Biochemist: This site on bacterial beta-lactamase mixes acidic side chains and arginines with nonpolar leucines and prolines. How does a small binder satisfy both kinds of charge while covering the greasy parts?

The target sequence is: MFASLLALLLAMQQITVPLGKVPPHPELPRAPIEQAGPAWAAECGTSTDWEKPAPPVRLHANTYYVGTCGIASILIVGAQGNVLIDGGTEADADLIADNIRELGFRLRDIRYILVSHEHADHVGGVARLQKLSGAAVVASAAAARVLETGQPARDDPQFGTIKPFPPVRVERVVRDGDSLVLDNLRIDAIATPGHTAGATSWRWEACDGAVCRTMVYADSLSPVSGKDYRFSDHPAYVAAFRASLAKLAASRCEILLTPHPDASQFRERIAAGKPLLDEGGCKAYAAKRGRDLDERLAREAVK

The starting minibinder, 77 residues long, is: DAEVEGFVYLVFAPPNPFLANRYYRFDDDELAFLKRRFDRLSPPQRREALDALDRRFGSGNYYLSPDEFDRLRRVLR

Structural biologist: It has to match the chemistry patch by patch. All structures and outcomes here are computed, not measured.

Biochemist: The starting design is our running best. What does the binder edit R22→F do?

Structural biologist: It ranks about the same and is not kept. The loop arginine has no stable partner, and phenylalanine only grazes target T16. The pose shifts, adding a backbone hydrogen bond from binder A13 to target R106 but losing binder L10's and P14's contacts.

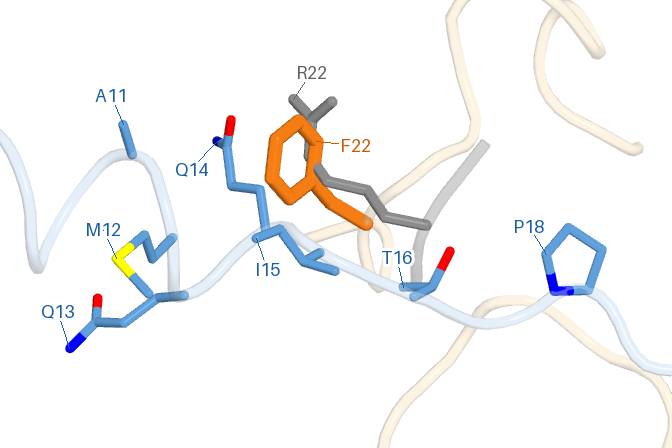
R22→F near target T16 and P18, with the old side chain gray, the new one orange and target residues blue. Dashes in these pictures mark polar contacts in a single prediction; a bond that most other predictions lack is treated as absent in the text.

Biochemist: And F33→R, in helix 2?

Structural biologist: That is a large predicted loss, so phenylalanine stays. Its ring lies against target D98, R101 and E102, whereas the arginine candidate cannot be placed reliably. Those charged side chains probably offer their hydrocarbon stems as a surface for the ring.

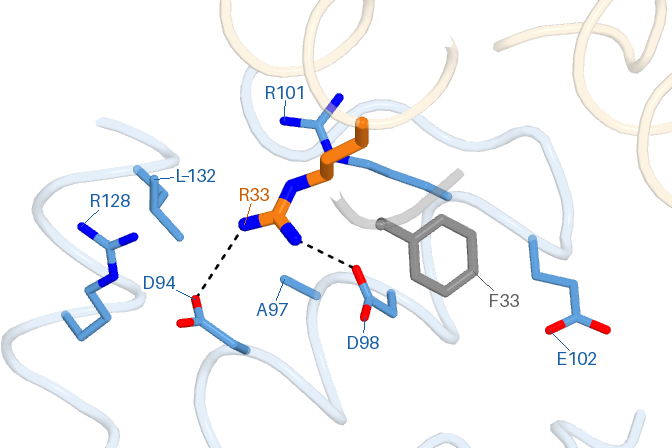
F33→R with target D98, R101 and E102.

Biochemist: What about F26→E, in a loop?

Structural biologist: It ranks worse and is dropped. Neither residue holds a target contact, but the binder shifts and its Y24 stops resting against target R106. The effect may be indirect, through the loop's shape.

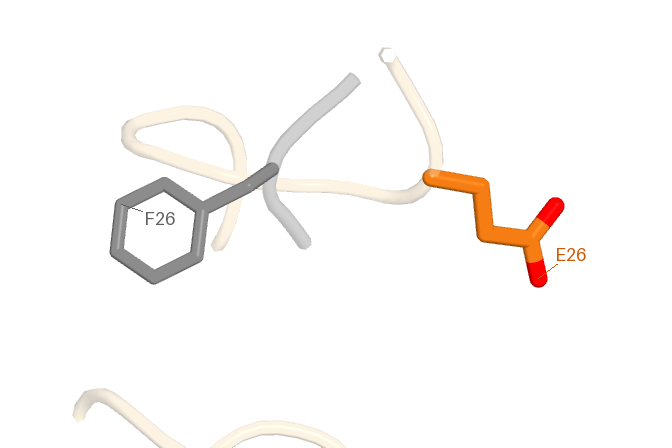
F26→E, with the old binder overlaid on the new pose and no target residue near enough to draw.

Biochemist: How does another loop edit, F18→S, fare?

Structural biologist: It ranks better and becomes the running best. Phenylalanine leans on target A79, while serine just brushes target Q80. Backbone hydrogen bonds appear from binder A13 to target R106 and from binder N16 to target D109, so removing bulk may let this stretch settle closer.

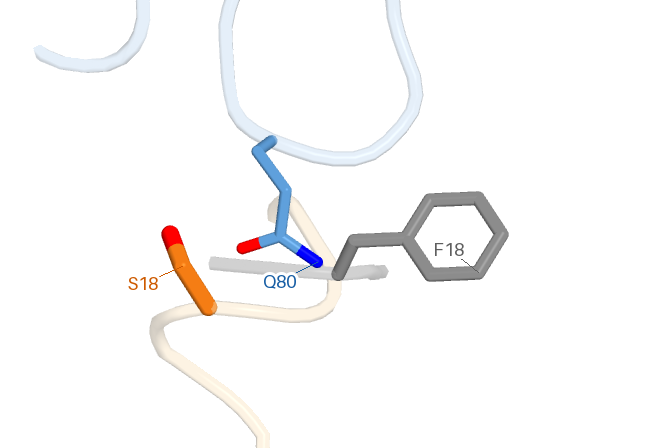
F18→S beside target Q80, with the old binder overlaid on the new pose.

Biochemist: What happens with L10→F and P15→A together, in helix 1?

Structural biologist: The candidate ranks far worse, and neither edit is kept. Binder L10 sits against target E102, and binder P15 skims target R106 and D109; after the edits, no dependable pose emerges. Crowding by the ring or loss of proline's rigidity could be responsible.

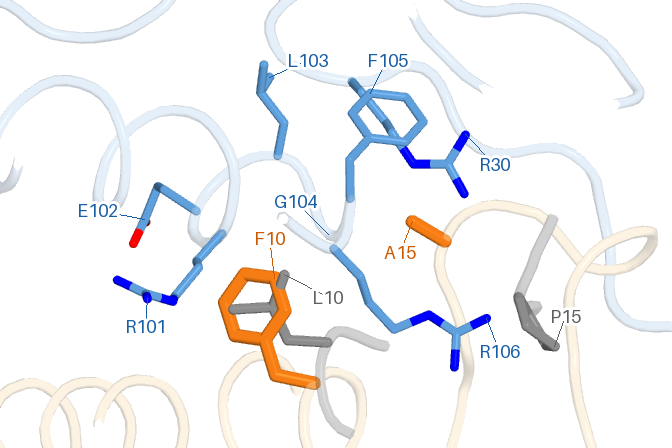
L10→F and P15→A near target E102 and R106.

Biochemist: And Y24→H with F33→Y?

Structural biologist: The pair is predicted to bind far more weakly and is discarded. Binder loop residue Y24 lies along target R106 and R108, hydrogen bonding to the latter, while binder F33 covers target D98, R101 and E102. The candidate's placement is uncertain, and neither the smaller ring nor the added hydroxyl can be blamed alone.

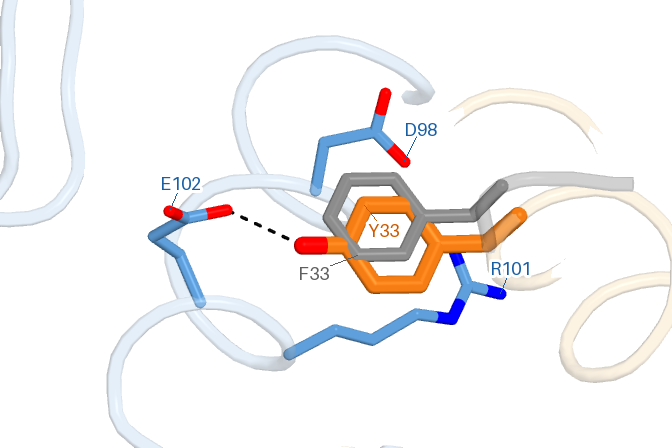
F33→Y with target D98, R101 and E102.

Biochemist: What do Y9→W and P14→I do in helix 1?

Structural biologist: They bring a predicted gain, and both carry forward. Tyrosine touches target L28 and hydrogen bonds to target R30; tryptophan spreads across target P26, L28, L103 and G104. Binder position 14 moves from target H25 to R106, and the shifted pose loses the hydrogen bonds from binder A13 and N16. Broader nonpolar contact may outweigh that, though credit belongs to the pair.

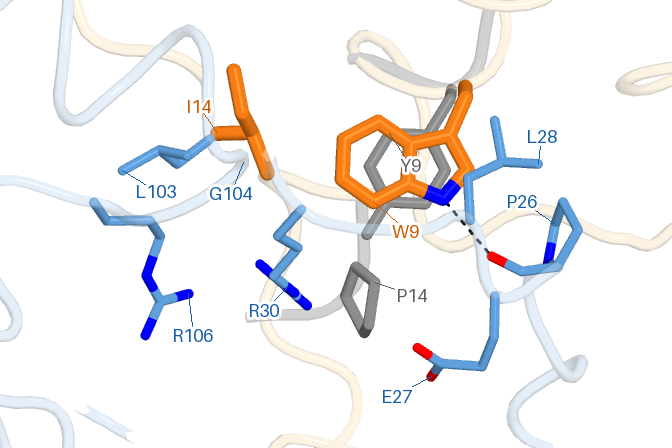
Y9→W and P14→I among target P26, L28, L103, G104 and R106.

Biochemist: How about Y62→I?

Structural biologist: The ranking is essentially unchanged, so tyrosine stays. This loop residue only grazes target P23, and isoleucine finds no lasting contact, so little seems to be at stake.

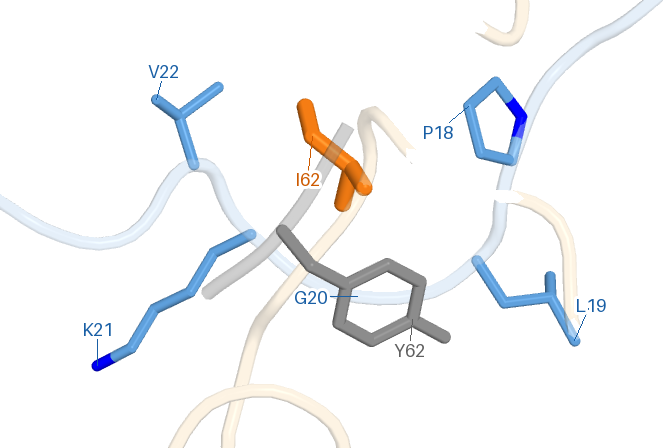
Y62→I near target K21 and V22, with the old binder overlaid on the new pose.

Biochemist: What does reversing a charge in helix 2, E30→R, do?

Structural biologist: It ranks far worse and is set aside. The glutamate forms a salt bridge with target R108, and with arginine there is no trustworthy pose. Turning attraction into repulsion is the likely cause.

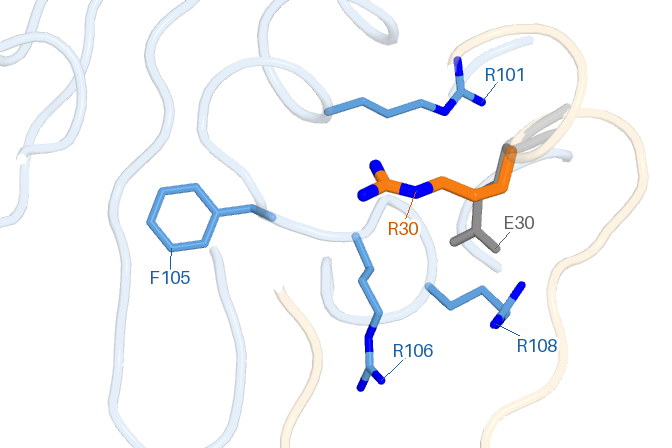
E30→R near target R106 and R108, with the candidate overlaid on the earlier pose.

Biochemist: And I14→V?

Structural biologist: Predicted binding is weaker, so isoleucine remains. It rests against target R106, which valine scarcely reaches. The shifted pose adds contacts, including a salt bridge from binder E30 to target R106, but these apparently do not compensate.

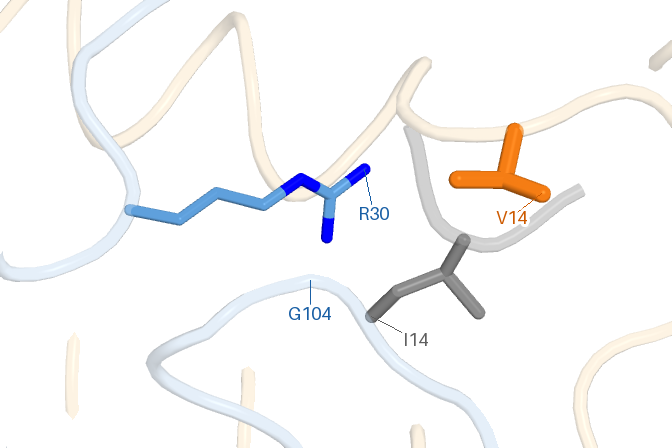
I14→V near target R30 and G104, with the old binder overlaid on the new pose.

Biochemist: What about P15→D?

Structural biologist: It is a predicted loss and is not kept. Proline lightly touches target R106, while aspartate makes no stable contact despite its complementary charge. The pose moves, and binder E30 gains a salt bridge to target R106, but binder Y24 loses its hydrogen bond to target R108. Proline may matter for backbone shape.

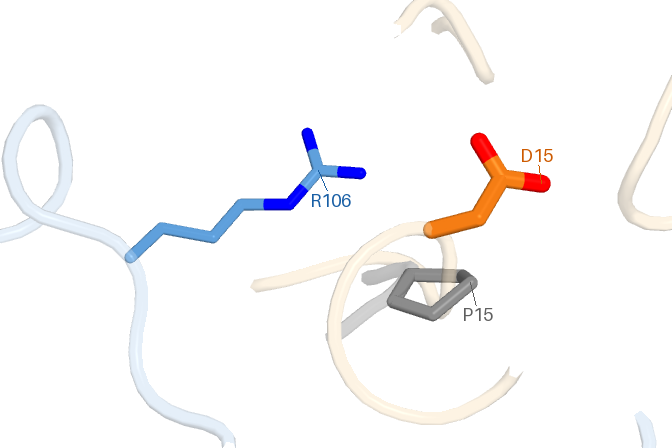
P15→D beside target R106.

Biochemist: How does I14→Q compare?

Structural biologist: This candidate ranks worse, leaving the running best in place. The pose shifts, and glutamine only skims target R106. Together with valine, this suggests that isoleucine's size and nonpolar character both help.

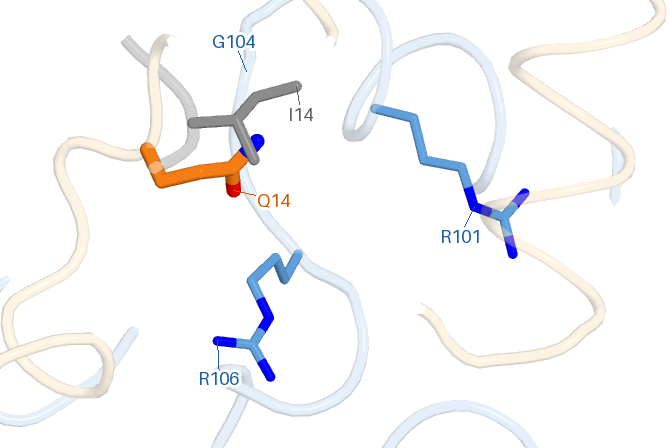
I14→Q with target R101, G104 and R106.

Biochemist: What does F33→R do on the present running best?

Structural biologist: Again it ranks far worse and is dropped. Without the ring against target D98, R101 and E102, no reliable placement is found. The nearby acids do not seem to make this a home for arginine.

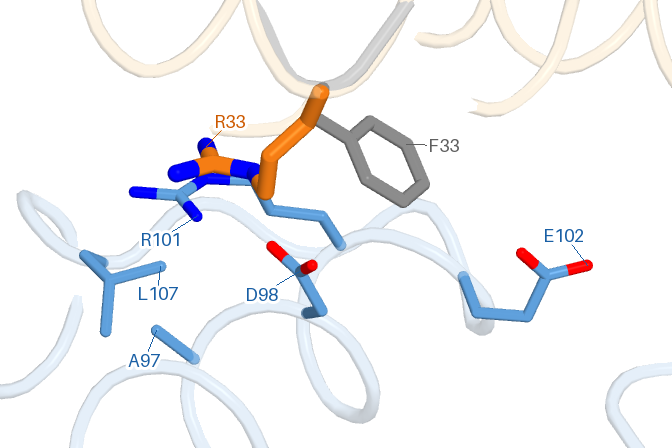
F33→R near target D98, R101 and E102, with the candidate overlaid on the earlier pose.

Biochemist: And R37→Y, one turn along helix 2?

Structural biologist: The predicted loss is large, so arginine stays. Both side chains lie against target E102, but only arginine forms a salt bridge with it. That points to the charge pairing as the valuable part.

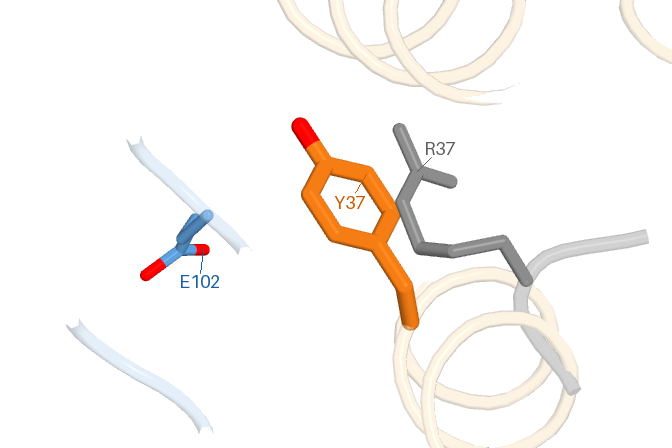
R37→Y beside target E102.

Biochemist: What comes of R22→Y?

Structural biologist: It ranks about level and is not adopted. Tyrosine settles against target I15, where arginine has no steady partner. The contacts do not explain why this earns nothing.

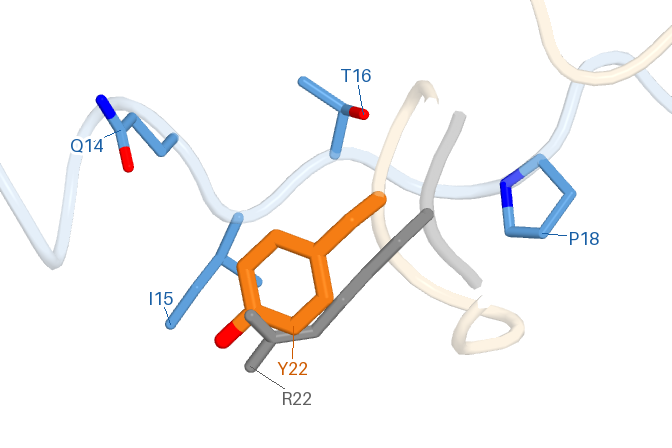
R22→Y near target I15 and T16.

Biochemist: How about G6→Q, in helix 1?

Structural biologist: It is predicted to bind more tightly and becomes the running best. Glycine has no stable contact, while glutamine brushes target L28 and E102. Binder W9 also gains contact with target H25, binder I14 meets target G104, and binder P15 makes a backbone hydrogen bond to target R106. Glutamine favors helices more than glycine does, so it may steady this segment.

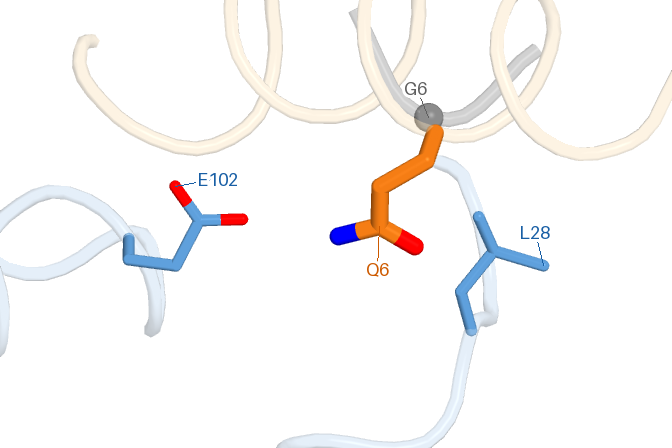
G6→Q with target L28 and E102.

Biochemist: Which design is best overall?

Structural biologist: The one carrying G6→Q, Y9→W, P14→I and F18→S. It ranks far better than the start, and its interface is predicted with confidence.

Its sequence is: DAEVEQFVWLVFAIPNPSLANRYYRFDDDELAFLKRRFDRLSPPQRREALDALDRRFGSGNYYLSPDEFDRLRRVLR

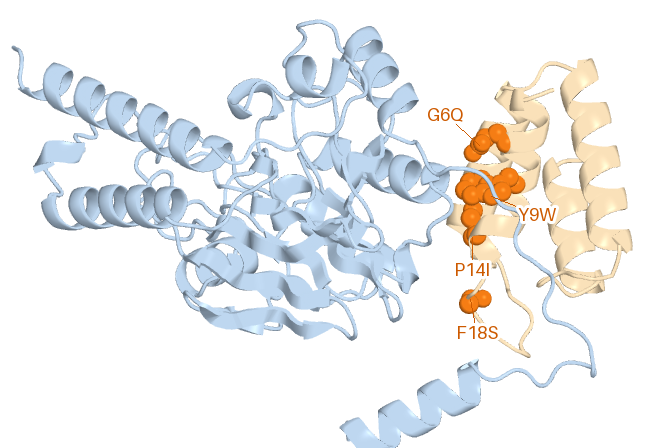
The whole final complex, with the target pale blue, the binder pale orange and side chains that differ from the start as orange spheres.

Biochemist: So what does this target want from a binder?

Structural biologist: The predictions favor nonpolar bulk on helix 1, with binder W9 across target H25, L28, R30, L103 and G104, and binder I14 against target G104. They also favor glutamine over glycine at binder position 6, proline at 15 and a small serine at 18.

On helix 2, they favor an aromatic ring between matched charges: binder F33 over target D98, R101 and E102, binder E30 paired with target R108, and binder R37 with target E102. Binder Y24, the R25 backbone and D27 also engage target R108, though their separate contributions are untested.

The predictions argue against arginine at binder position 30 or 33, tyrosine at 37, valine or glutamine at 14, and the acidic replacements at 15 and 26. The edits at binder positions 22 and 62 make little predicted difference.